The target is pseudoazurin from Erythrobacteraceae.

Target sequence: MLDRRTILLGAGATALLAAGRVAAQATSHVVEMTGSPGGDMAFSPRVLRVAPGDSVTFRPVGGPHNCQSTPGMIPQGANSWRGRIGQPVTVTFGRPGYYGYHCLPHRGLGMVGLVIVEGEGRDANLEAARAVSHPGKAAGVWAEIWDEVVS

Starting binder: MNYEILKRIKEKLKESGLYEKYKGKASSPEYYPEIKKMAEELGVNPYDLMAVLAVALEYDDPSEEDLEEFAEESREVAEKALKYLKERR

All structures and binding outcomes here come from computed models of the complex, not from measurements.

## Variant 1: Y47Q, E69L

Modelled with the target, the Y47Q/E69L variant seems a weaker binder. In the parent, Y47 rests against target P37 and P64, and E69 forms a salt bridge with target R82. The variant has no reliable pose, but losing either the ring or the charge could explain the drop.

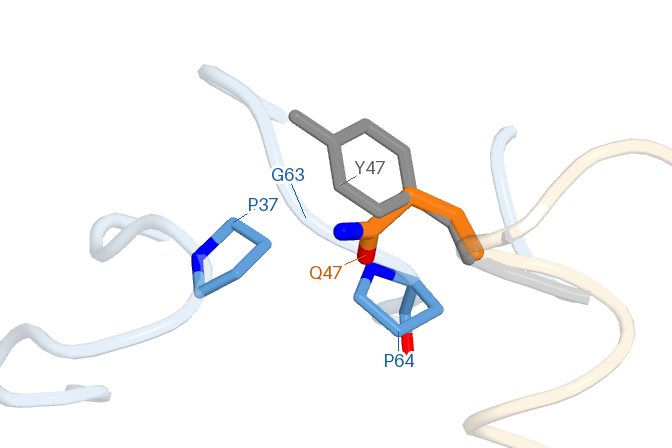
Y47Q overlaid on the parent's pose near target P37, G63 and P64, with the old side chain gray, the new one orange and target residues blue. Each close-up shows one of several predicted models, with close polar atoms joined by dashes; the text goes by what most predictions agree on, which may be fewer bonds.

## Variant 2: Y59F, E73K

Y59F with E73K leaves predicted binding about the same. The mutations remove the hydroxyl that bonds to the backbone of target L104 and reverse a charge paired with target R82. Both sound costly, and without a dependable pose the tie goes unexplained. The starting design remains the parent.

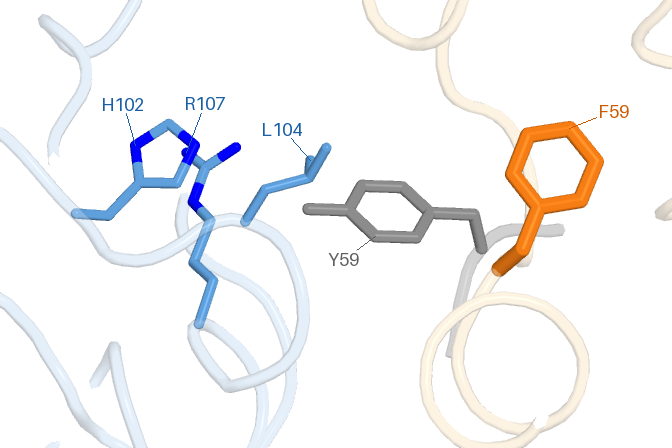
Y59F overlaid on the parent's pose near target H102, L104 and R107.

## Variant 3: E58N, P62V

With E58N and P62V, the binder is predicted to hold the target far more firmly. E58 only grazes target P105 and G108, whereas N58 hydrogen-bonds to the P105 backbone, plausibly because an amide can donate where a carboxylate cannot. V62 brushes target L104, while P62 has no steady contact.

The pose shifts: binder D61 meets target G108, and binder D66 engages target H102 and L104, although binder F70 leaves L104. Either mutation could drive this, and both carry forward.

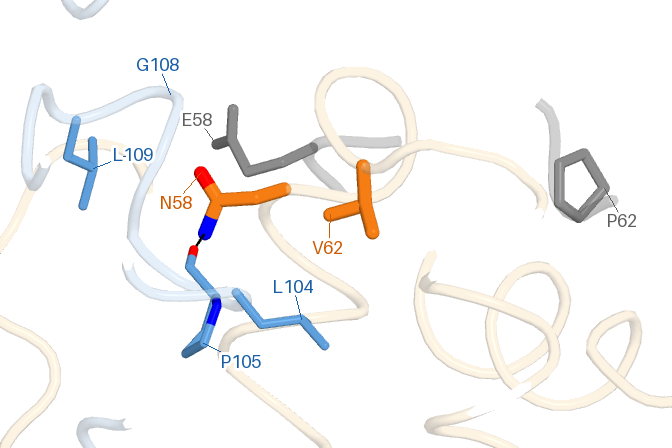
E58N and P62V beside target L104, P105, G108 and L109.

## Variant 4: A26W, Y31I

Given A26W and Y31I, the design will likely bind far worse. The parent's A26 sits against target M41 and its Y31 against target P37. No trustworthy pose emerges, but tryptophan may crowd the loop, or isoleucine may fail to replace the ring against proline.

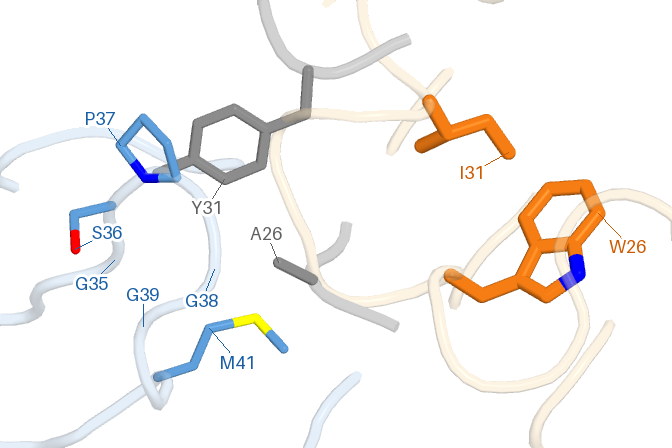
A26W and Y31I overlaid on the parent's pose near target P37, G38 and M41.

## Variant 5: A54F, E69D

The prediction for A54F with E69D is a large loss. Binder A54 lies against target P105, where a phenyl ring may not fit, and shortening binder E69 could strain its salt bridge to target R82. The pose is too uncertain to check either idea.

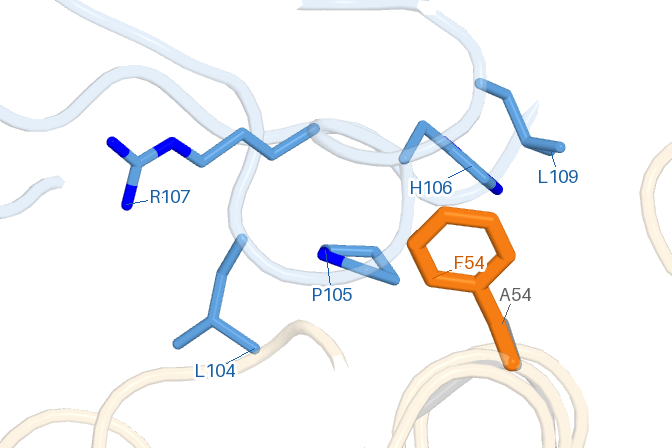
A54F overlaid on the parent's pose near target L104, P105 and H106.

## Variant 6: A26I, S28Q

The A26I/S28Q variant models as a much weaker binder. In the parent, A26 touches target M41 and S28 has no stable partner. A branched side chain may suit this loop poorly, though the variant cannot be placed reliably and S28Q may contribute.

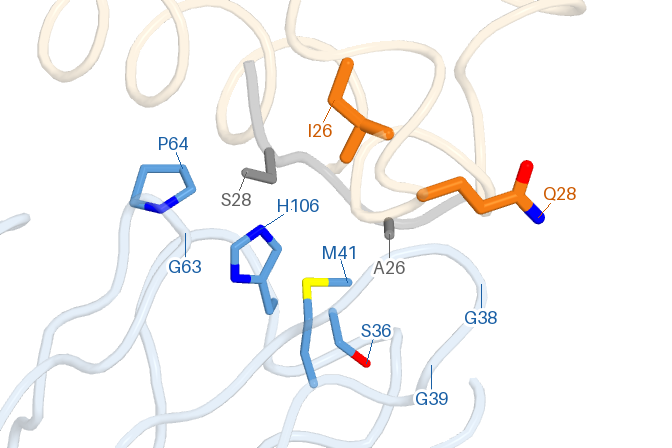
A26I and S28Q overlaid on the parent's pose near target G38, M41 and H106.

## Variant 7: A26H, P33E

A26H and P33E make the binder stickier in the model. Where A26 touches target M41, H26 hydrogen-bonds to the backbone of target P105 and leans on L109, a good use of a flat, polar ring. Binder position 33 has no steady contact before or after.

The binder resettles, its S27 gaining a backbone hydrogen bond with target G38 and contact with M41, and its P29 reaching target P37. The hydrogen bonds from binder N58 and D66 to target P105 and H102 go. Histidine looks the likelier cause but is not tested alone. Both mutations join the parent.

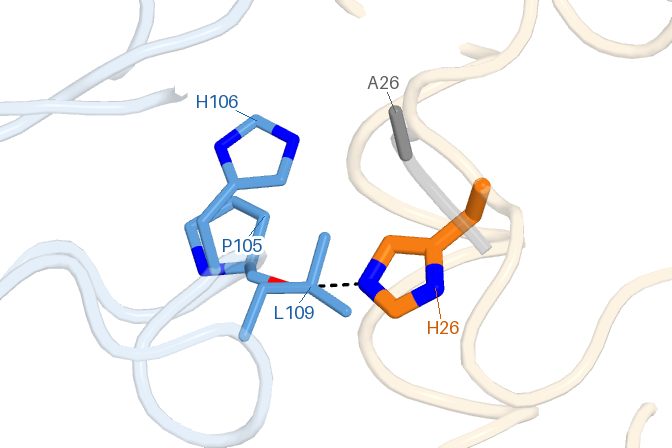
A26H near target P105, H106 and L109, with the old binder overlaid on the new pose.

## Variant 8: A51E

With A51E, the predicted grip is far looser. A51 touches target I85, and E51 keeps that contact while adding salt bridges to target R82 and R84. However, the pose moves, pulling binder H26 off target L109 and binder S27 and P29 off target G38. The new charge pairs apparently cannot repay what the loop loses.

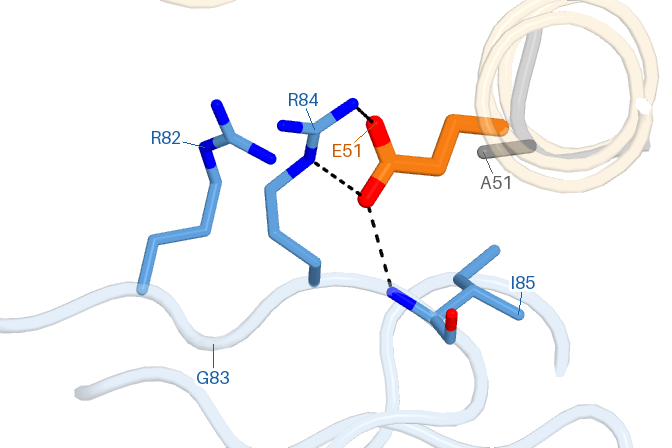
A51E near target R82, R84 and I85, with the old binder overlaid on the new pose.

## Variant 9: A51L, D61I

A binder carrying A51L and D61I is expected to bind much worse. The parent's A51 meets target I85 and its D61 meets target P135. There is no reliable new pose, but limited room at position 51 would fit both this result and A51E.

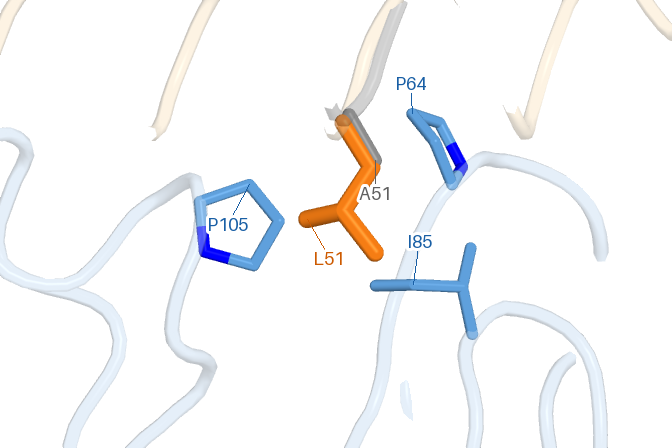
A51L overlaid on the parent's pose near target P64, I85 and P105.

## Variant 10: H26A, P29Y

The computed result for H26A with P29Y is a large loss. Binder H26 gives up target P105 and L109, binder P29 gives up target P37 and G38, and neither replacement finds a steady partner. As the pose shifts, binder S27 and Y32 also leave target M41, suggesting that these neighbors work as a unit.

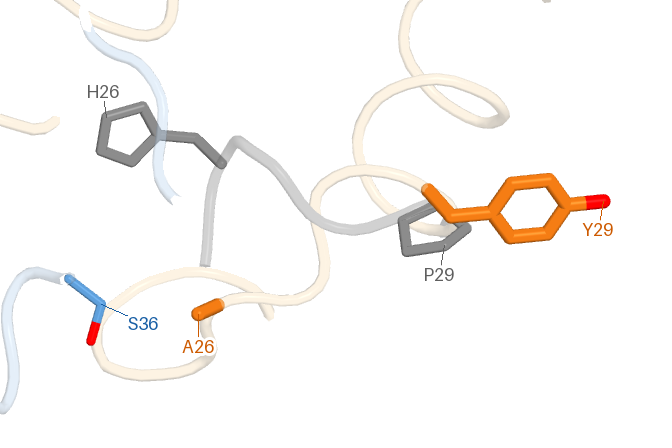
H26A and P29Y near target S36, with the old binder overlaid on the new pose.

## Variant 11: Y32A, A54G

In the model, Y32A/A54G appears a far weaker binder. The parent's Y32 covers target P37 and M41, and its A54 touches target P105. The new pose is uncertain, but both mutations strip away nonpolar surface, and glycine may also loosen the helix.

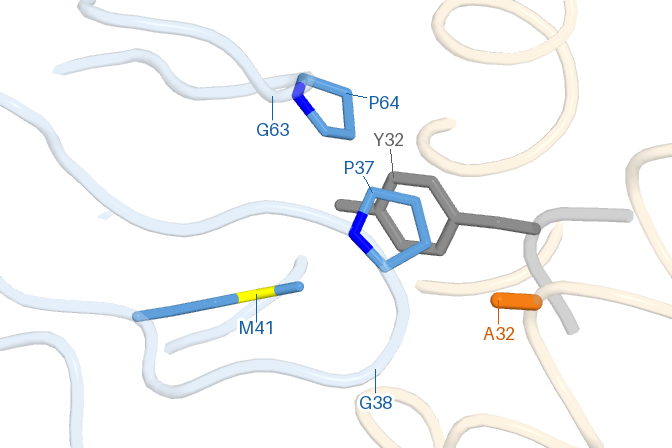
Y32A near target P37, M41 and P64.

## Variant 12: S74T

S74T renders the binder stickier by prediction and is carried forward. Neither side chain touches the target steadily, so contacts do not explain the gain. The extra methyl might adjust the helix bearing binder E69, F70 and E73.

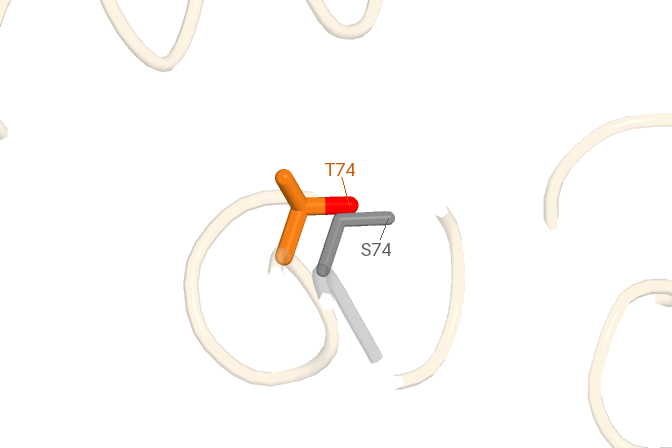
S74T, with no target residue close enough to draw.

## Variant 13: D48E, A78V

With D48E and A78V, the modelled hold is much weaker. Binder residue 48 only skims target I85 either way, and residue 78 has no steady contact. The changes lie elsewhere: binder H26 and A54 lose target P105 and binder Y32 loses target M41, although binder A51 picks up P105.

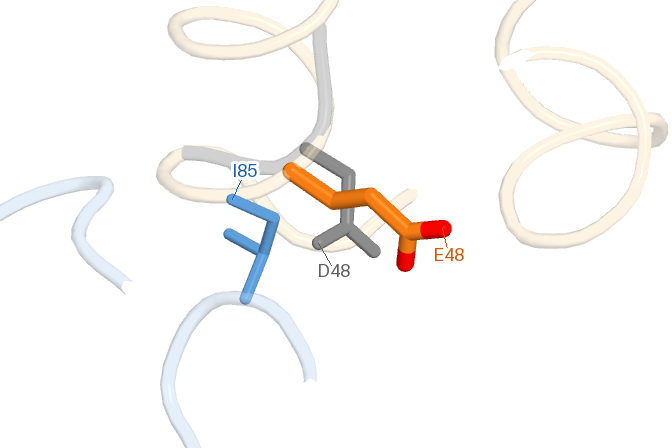
D48E beside target I85.

## Variant 14: D48E

Given D48E alone, the design is again expected to bind far worse, so this mutation suffices for a large loss. D48's glancing contact with target I85 does not explain why one more methylene matters, and the variant yields no dependable pose.

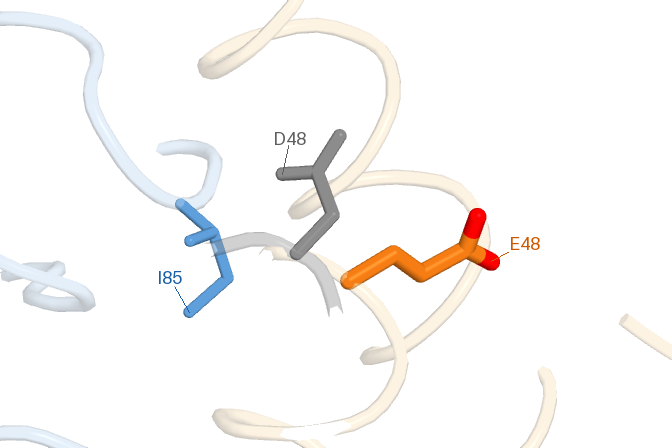
D48E overlaid on the parent's pose beside target I85.

## Variant 15: Y59F, A78V

The prediction for Y59F with A78V is essentially no change. Binder Y59 contacts target L104 in the starting design, but here neither mutated position has a steady partner before or after. The hydroxyl seems dispensable, and the parent stays.

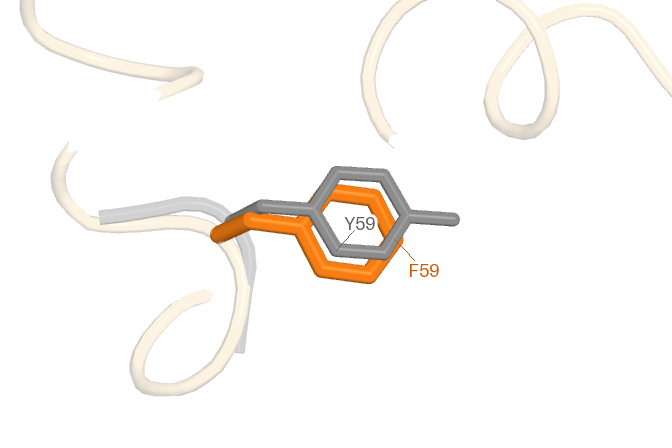
Y59F, with no target residue near enough to show.

## Variant 16: A78V

The A78V variant models as about equal to the parent and is not kept. Neither side chain engages the target, which fits a tolerant position. Elsewhere, binder Y32 gains target P64 while binder E69 loses its packing against target R82.

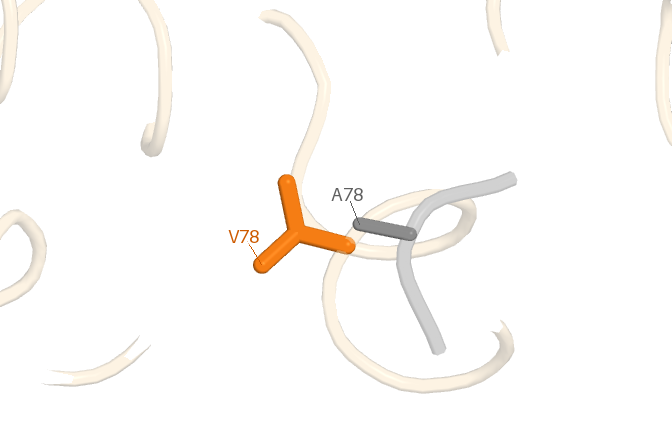
A78V, with no target residue in drawing range.

## Variant 17: Y32W, A51L

Y32W and A51L make the binder far less sticky in the prediction. Both enlarge residues already in contact, Y32 with target P37 and M41, and A51 with target I85. Crowding is plausible, but no reliable pose shows it.

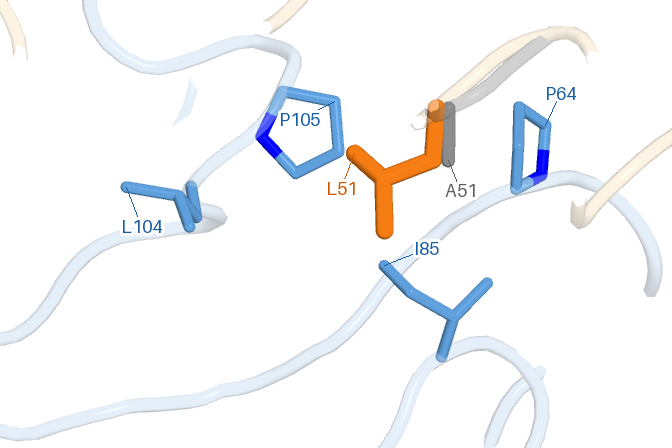
A51L overlaid on the parent's pose near target P64, I85, L104 and P105.

## Variant 18: V55I, F70Y

With V55I and F70Y, the binder is predicted to hold much less firmly. Its residue 55 still meets target L104 and P105, and its residue 70 still meets I85 and L104. Yet binder Y32 loses target M41, binder Y47 loses target G62, and binder E73 loses its hydrogen bond to the target I85 backbone. Slight extra bulk at the center may disturb the edges.

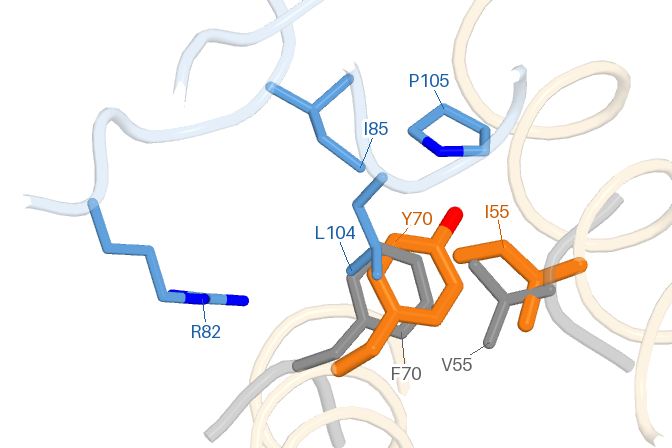
V55I and F70Y near target R82, I85, L104 and P105.

## The final design and what the target wants

The best design carries A26H, P33E, E58N, P62V and S74T. It has a confidently modelled interface and is predicted to bind far better than the start.

Final sequence: MNYEILKRIKEKLKESGLYEKYKGKHSSPEYYEEIKKMAEELGVNPYDLMAVLAVALNYDDVSEEDLEEFAEETREVAEKALKYLKERR

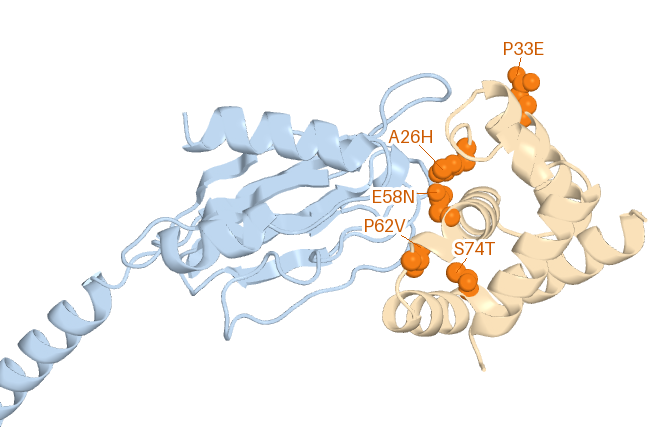
The final complex, with the target pale blue, the binder pale orange and the mutated side chains as orange spheres.

The predictions favor a closely fitted nonpolar center against the target's loops. Binder A51 and A54 present small side chains to target I85 and P105, binder V55, V62 and F70 gather around target L104, and binder Y47 and M50 cover target P64.

On one flank, they favor a hydrogen-bonding ring at binder position 26, reaching target P105 and L109, with binder S27, P29 and aromatic Y32 fitted around target P37, G38 and M41. On the other, acidic binder E69 and E73 pair with target R82, and binder D66 hydrogen-bonds to target Q68, although the early tie involving E73K leaves the need for that charge uncertain.

The models argue against glutamate at binder position 48 or 51, even where it adds salt bridges. On the evidence of paired mutations, they also disfavor resizing positions 32 and 54, enlarging 55 and 70, or placing a bulky hydrophobic residue at 26.